The binder, a 64-residue helical miniprotein, covered a surface of acylphosphatase from Campylobacterota where a helix runs alongside strands of a β-sheet. Aromatic side chains, a methionine and isoleucines lay there among acidic and other polar residues.

Target sequence: MEWYRFIIFGKVQGVFYRKFVSQAMMKKHYKGYIQNLDDGTVEVVAEVFDDDFNTFMAILNEGSPSSLVEDIQYEIIDDAEFTTDGFEIRY

Starting binder sequence: QPVRLSSREERRFRRDLRRLIQAGPRNRRAALRALEQAIRREVQRQGPPAEELILAALERAIAE

At the start, Arg12, Arg15 and Arg19 of the binder's first helix formed salt bridges with an acidic patch comprising target Glu2, Asp50 and Asp78. On its second helix, Asn27 met target Met57 and Asn61, while Ala30 and Ala34 lay against target Tyr74. All structures and effects described here come from computed models of the interface, and none was measured.

## Trial 1: Positions 16 and 30

Changing binder Asp16 to His and Ala30 to Ile raised the predicted affinity. Asp16 had made no lasting contact, whereas His16 rested on target Ile76. Ile30 kept the contact with target Tyr74 and reached Met57 and Ile72 as well. Fuller hydrophobic packing and the removal of a negative charge near an acidic surface may both have helped, but their contributions could not be separated. This variant became the template, the design on which further changes were made.

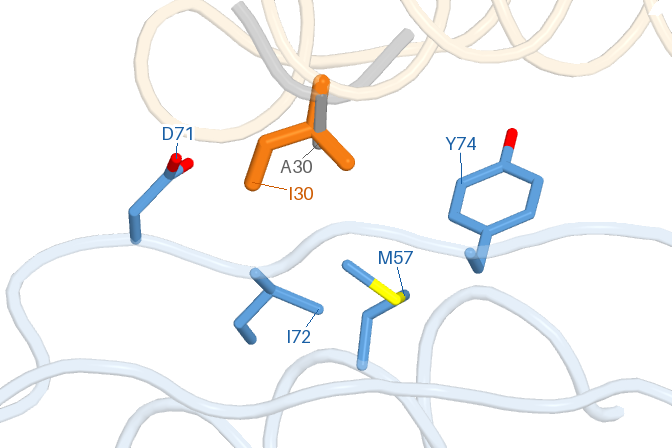
Ala30 to Ile beside target Met57, Ile72 and Tyr74, with the old side chain gray, the new one orange and target residues blue. Dashes in these pictures mark polar contacts in a single prediction; only those that persist from model to model count as bonds in the text.

## Trial 2: Positions 12, 19 and 33

Arg12 to Phe, Arg19 to Lys and Arg33 to Tyr were together predicted to be severely damaging. In the template, Arg12 paired with target Glu2 and Asp78, Arg19 paired with Asp50, and Arg33 touched Gln73. The variant could not be placed reliably on the target and was discarded. Reduced positive charge is a possible cause, though no single change could be blamed.

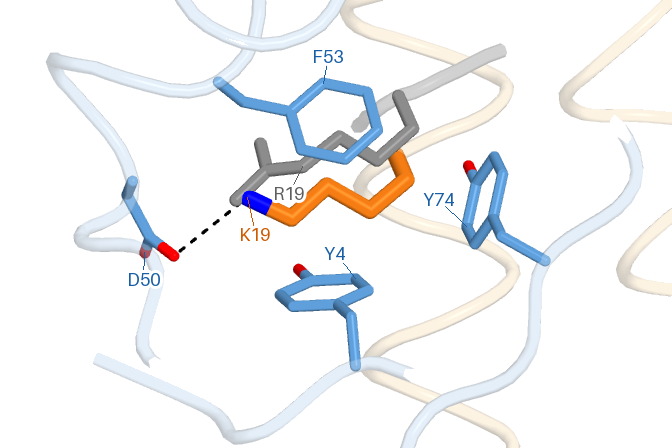
Arg19 to Lys near target Tyr4, Asp50, Phe53 and Tyr74.

## Trial 3: Position 19

With Arg19 to Asn alone, predicted affinity fell sharply. The arginine had lain against target Phe53 and formed a salt bridge with Asp50, which a short, neutral amide cannot reproduce. No dependable model of the new complex emerged. The template, which apparently relied on this arginine, was kept.

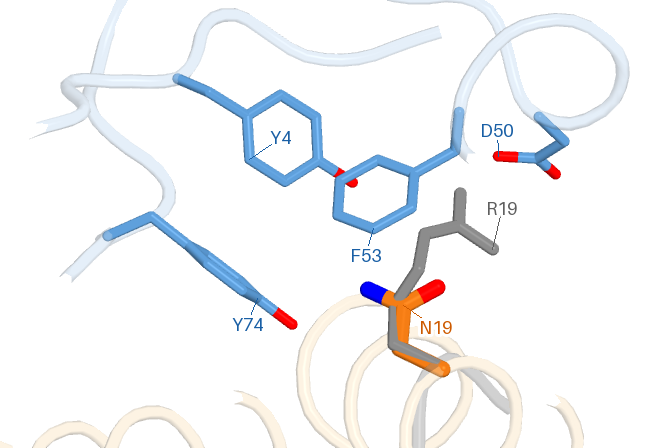
Arg19 to Asn, overlaid on the template's pose, with target Tyr4, Asp50, Phe53 and Tyr74.

## Trial 4: Position 17

Leu17 to Tyr was expected to reduce affinity and was not adopted. Neither side chain had a persistent contact with the target, yet binder Arg12 lost its salt bridge to target Glu2 and its hydrogen bond to the Ile77 backbone. The larger ring may have acted indirectly, by shifting the first helix.

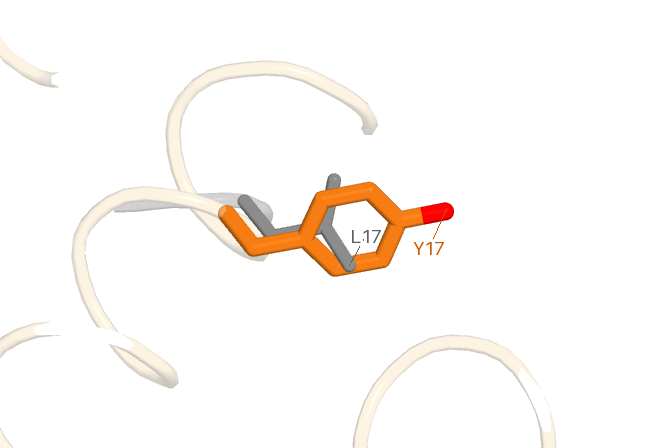
Leu17 to Tyr, with no target residue close enough to draw.

## Trial 5: Positions 27 and 33

Asn27 to Phe with Arg33 to Lys left predicted affinity essentially unchanged. Phe27 gave up the hydrogen bond to target Asn61 but lay across Met57, Ala58 and Asn61. Lys33 lost the contact with target Gln73, which gained a hydrogen bond from binder Gln37, and contacts along the first helix also shifted. Gains and losses seem to have balanced, and the template stood.

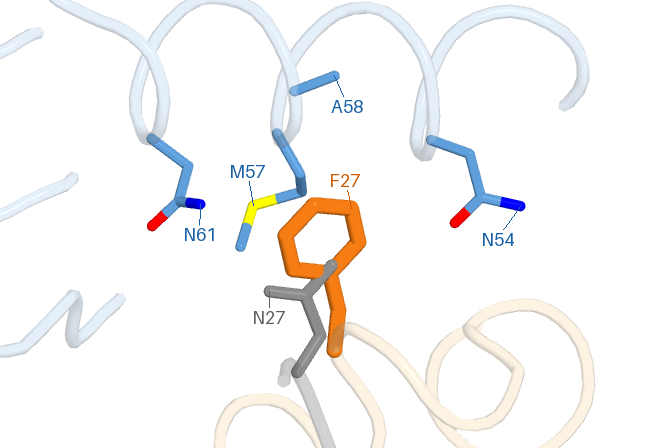
Asn27 to Phe beside target Asn54, Met57, Ala58 and Asn61.

## Trial 6: Positions 7, 30 and 34

The combination of Ser7 to Arg, Ile30 to Ala and Ala34 to Gln lowered predicted affinity greatly and was rejected. Ser7 had not engaged the target, and the variant's contacts were uncertain. Shortening Ile30 presumably sacrificed packing against target Met57 and Ile72, while glutamine may have been too large for the place Ala34 occupied against target Tyr74.

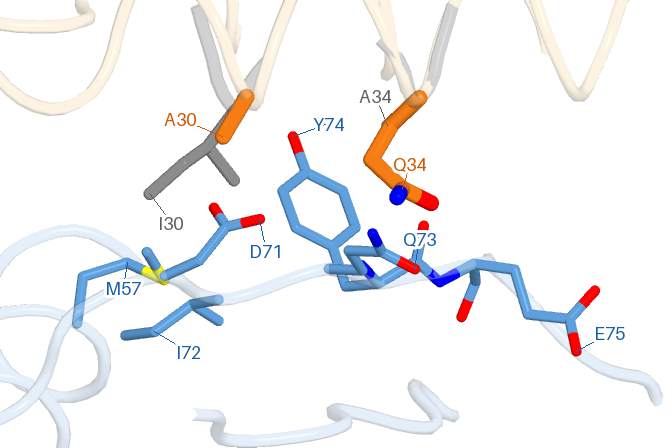
Ile30 to Ala and Ala34 to Gln, overlaid on the template's pose, with target Met57, Ile72 and Tyr74.

## Trial 7: Position 16

His16 to Phe was predicted to be highly damaging, so the histidine stayed. It had rested on target Ile76, an apparently suitable partner for phenylalanine, yet the variant found no well-defined binding mode. The smaller size or polarity of the imidazole may have mattered, but the contacts did not explain the result.

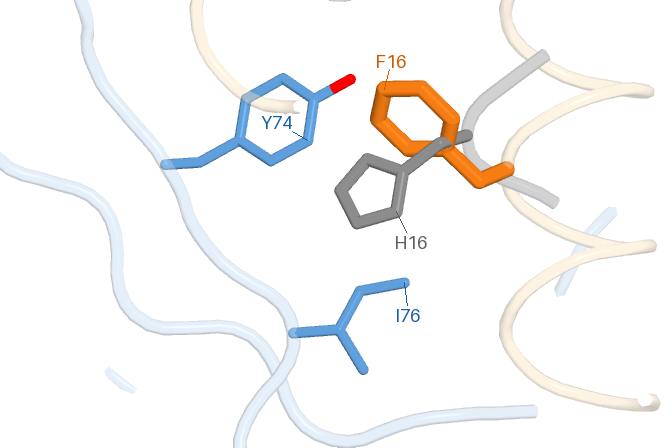
His16 to Phe, overlaid on the template's pose, with target Tyr74 and Ile76.

## Trial 8: Position 37

Gln37 to Arg was expected to enhance affinity. The glutamine had only grazed target Tyr74, whereas the arginine lay along Gln73 and hydrogen-bonded to the Tyr74 backbone. Its greater reach probably brought a donor within range of the strand's carbonyl oxygen. Although binder Arg41 lost its packing against target Glu75, Arg37 entered the template.

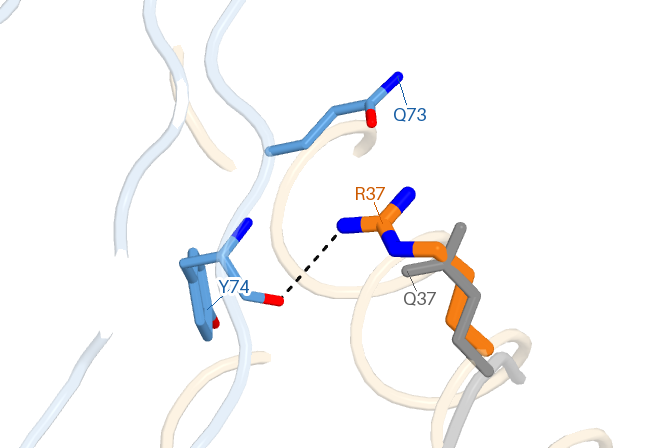
Gln37 to Arg beside target Gln73 and Tyr74.

## Trial 9: Position 15

Arg15 to His was predicted to be tolerated, without clear gain. The arginine had formed salt bridges with target Glu2 and Asp50 and touched Ile76. Histidine engaged only Glu2, through packing and a hydrogen bond. New contacts elsewhere, including a hydrogen bond from binder Arg11 to the backbone of target Met1, may have compensated. The template retained Arg15.

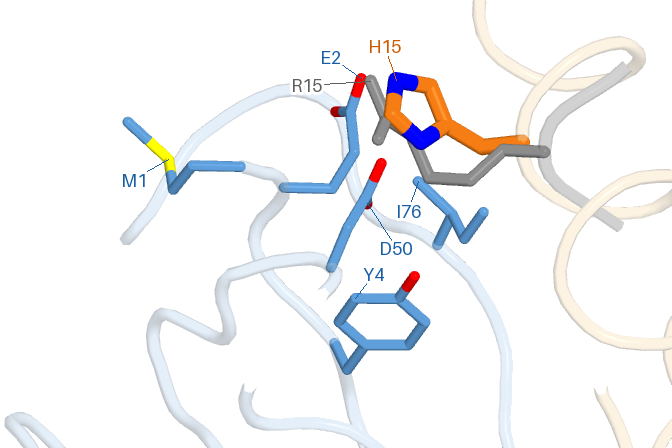
Arg15 to His near target Met1, Glu2, Asp50 and Ile76.

## Trial 10: Position 19

When Arg19 to Asn was tried on the template containing Arg37, predicted affinity rose. The salt bridge from this position to target Asp50 disappeared, but Asn19 kept the contact with Phe53 and the hydrogen bond to Tyr4, and added a hydrogen bond to Tyr74. An amide, being both donor and acceptor, suits tyrosine hydroxyls. Asn19 was carried forward.

The same change had been strongly unfavorable in trial 3, where the background differed only at position 37. Arg37 may have secured the binder enough to make the salt bridge dispensable.

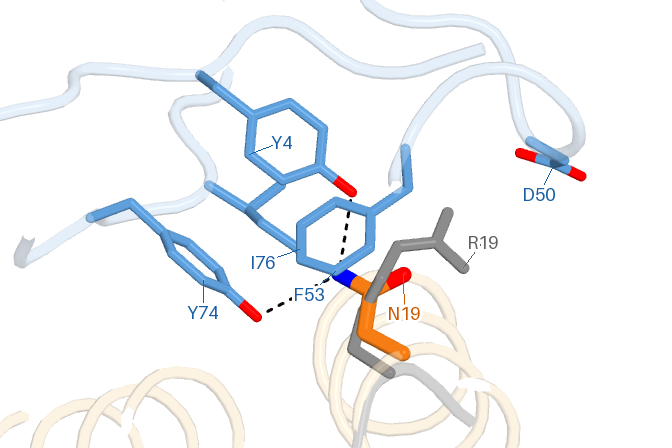
Arg19 to Asn among target Tyr4, Asp50, Phe53 and Tyr74.

## Trial 11: Positions 15 and 34

Pairing Arg15 to His with Ala34 to Trp caused a steep fall in predicted affinity, and neither was kept. Arg15 had contacted target Glu2, Asp50 and Ile76, and Ala34 had sat against Tyr74; their replacements could not be located with confidence. Crowding by tryptophan seems the likelier cause, although His15 had been tolerated only on an earlier template that still held Arg19.

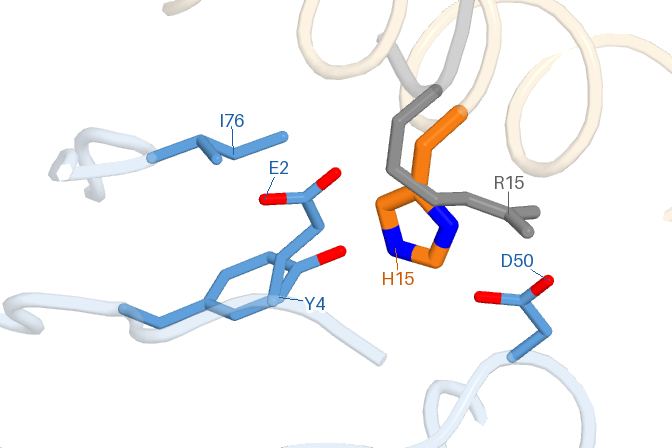
Arg15 to His, overlaid on the template's pose, with target Glu2, Asp50 and Ile76.

## Trial 12: Positions 19, 26 and 27

Asn19 to Asp, Arg26 to Glu and Asn27 to Asp were jointly expected to reduce affinity greatly. The original residues had engaged target Tyr4, Tyr74, Phe53, Met57 and Asn61, but the variant gave no trustworthy complex. Its added carboxylates were plausibly repelled by an already acidic surface. The template was unchanged.

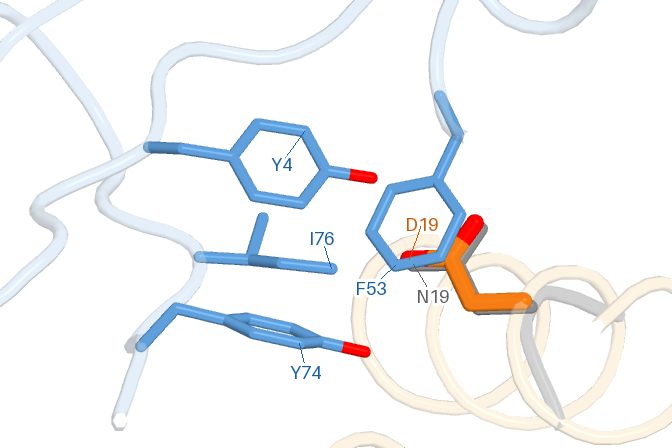
Asn19 to Asp, overlaid on the template's pose, with target Tyr4, Phe53 and Tyr74.

## Trial 13: Positions 19, 22 and 34

After Asn19 to Tyr, Gln22 to Gly and Ala34 to Glu, predicted affinity fell far below that of the template, which was retained. The binding geometry was unresolved, leaving several possible causes. Tyrosine may not have fitted beside target Tyr4 and Tyr74, glycine could have loosened the helix where the Gln22 backbone bonded to target Asn54, and glutamate put bulk and charge where alanine had met Tyr74.

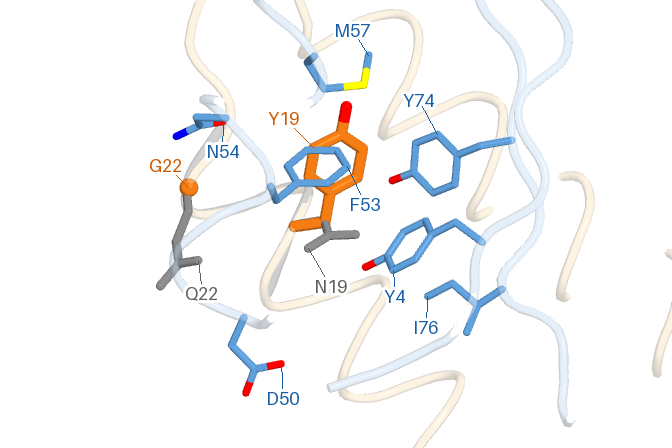
Asn19 to Tyr and Gln22 to Gly, overlaid on the template's pose, with target Tyr4, Phe53, Asn54 and Tyr74.

## Trial 14: Positions 19, 22 and 27

Asn19 to Phe, Gln22 to Ser and Asn27 to Trp were predicted to be very damaging as a set and were dropped. Phe19 still touched target Phe53 but could not hydrogen-bond to Tyr4 or Tyr74, and Ser22 lost the backbone bond to target Asn54. Trp27 covered target Met57, Ala58 and Asn61 without the former hydrogen bond. The lost polar interactions probably outweighed any added packing.

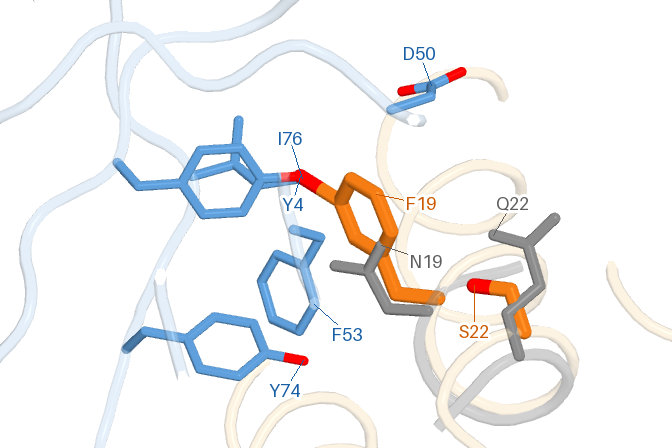
Asn19 to Phe and Gln22 to Ser, with target Tyr4, Phe53 and Tyr74.

## Trial 15: Position 37

Arg37 to Phe lowered predicted affinity drastically, and the arginine remained. No reliable placement was obtained, but a phenyl ring cannot donate the hydrogen bond that Arg37 made to the backbone of target Tyr74. Together with trial 8, this suggested that the position needed a long hydrogen-bond donor, and that bulk beside target Gln73 was insufficient.

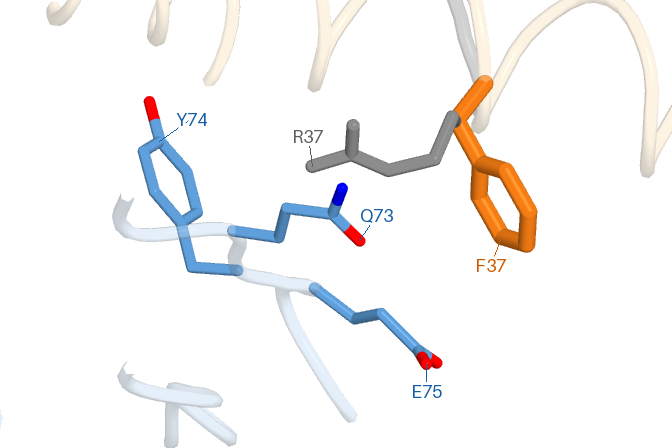
Arg37 to Phe, overlaid on the template's pose, with target Gln73, Tyr74 and Glu75.

## Trial 16: Positions 26, 27 and 42

Arg26 to Gln, Asn27 to Phe and Glu42 to Gln were together predicted to be advantageous, and all joined the template. Phe27 traded the hydrogen bond to target Asn61 for broader packing over Met57, Ala58 and Asn61, and the backbone of binder Gly24 gained a hydrogen bond to target Asn54. Gln26 lost the arginine's contact with Asn61, while position 42 had no steady partner before or after. The ring suited this partly nonpolar patch, but it had made the same contacts in trial 5 without net benefit and could not be given sole credit.

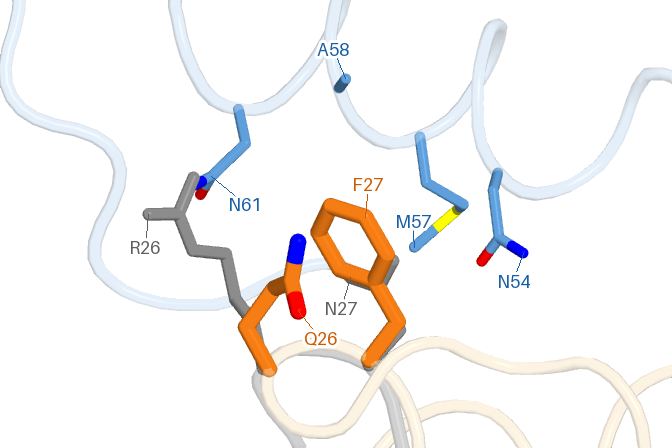
Asn27 to Phe and Arg26 to Gln beside target Asn54, Met57, Ala58 and Asn61.

## Trial 17: Positions 53 and 55

Changing binder Leu53 to Pro and Leu55 to Met made little difference to predicted affinity. Both positions lay in the third helix and made no sustained contact with the target in either form, which probably explains why even a helix-disrupting proline was tolerated. Neither change was adopted.

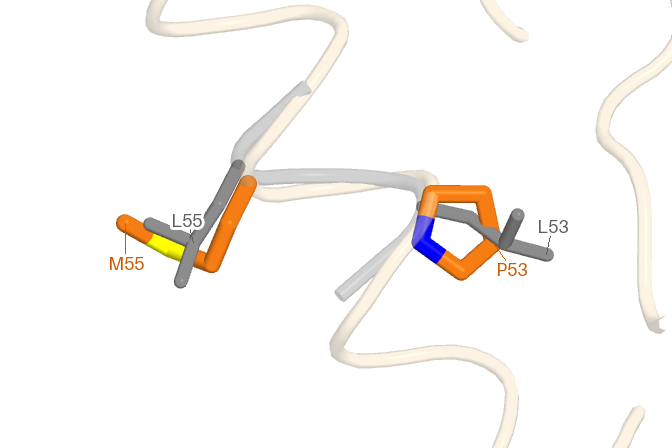
Leu53 to Pro and Leu55 to Met, with no target residue close enough to draw.

## Trial 18: Positions 12 and 30

With Arg12 to Lys and Ile30 to Phe, predicted affinity held roughly steady. Lys12 preserved the salt bridge to target Asp78, packed along Ile76, Ile77 and Asp78, and bonded to the Ile76 backbone. Phe30 kept target Met57 and Ile72 but exchanged Tyr74 for Asp71, and binder Arg37 lost its bond to the Tyr74 backbone. These effects may have cancelled, and the template was not replaced.

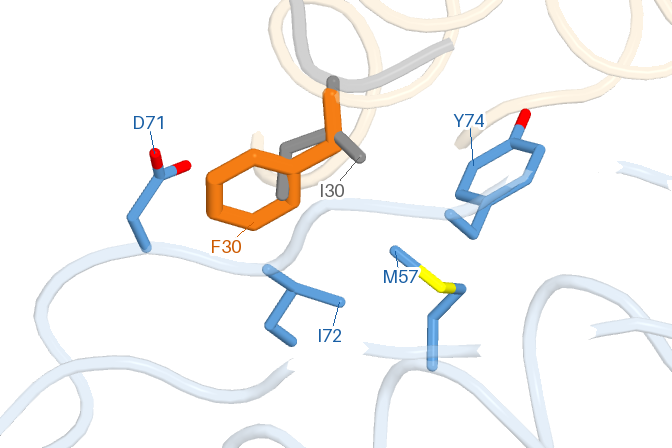
Ile30 to Phe beside target Met57, Asp71, Ile72 and Tyr74.

## The resulting design and the target's preferences

The best design was that of trial 16, with a predicted affinity far above the start and a confidently modelled interface. It carried Asp16 to His, Arg19 to Asn, Arg26 to Gln, Asn27 to Phe, Ala30 to Ile, Gln37 to Arg and Glu42 to Gln.

Final binder sequence: QPVRLSSREERRFRRHLRNLIQAGPQFRRIALRALERAIRRQVQRQGPPAEELILAALERAIAE

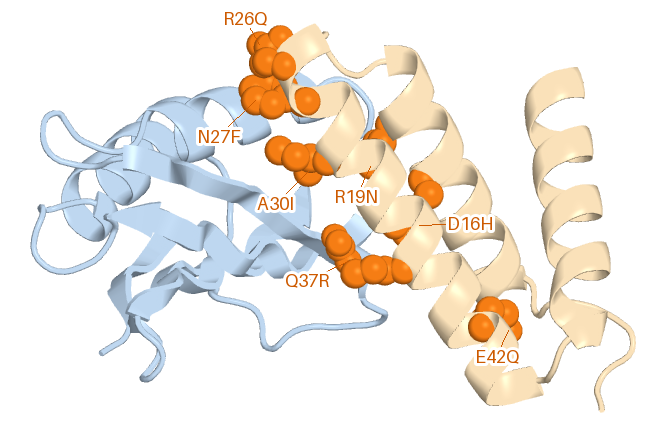
The whole final complex, with the target pale blue, the binder pale orange and side chains that differ from the start as orange spheres.

On the binder's second helix, the predictions favored a substantial hydrophobic residue at position 30 against target Met57 and Ile72, and arginine at 37 reaching the backbone of target Tyr74. They also supported phenylalanine at 27 over the target helix and a small alanine at 34, although positions 27, 30 and 34 were only ever changed alongside others.

On the first helix, they favored histidine at 16 against target Ile76 and, once Arg37 was present, asparagine at 19 bonding to target Tyr4 and Tyr74. Basic residues at binder positions 11, 12, 15 and 41 complemented target Glu2, Asp78, Asp50 and Glu75, respectively.

The predictions disfavored phenylalanine at 16 or 37 and tyrosine at 17. They also went against combinations that enlarged Ala34, placed an aromatic ring at 19, or added acidic side chains facing this already acidic target.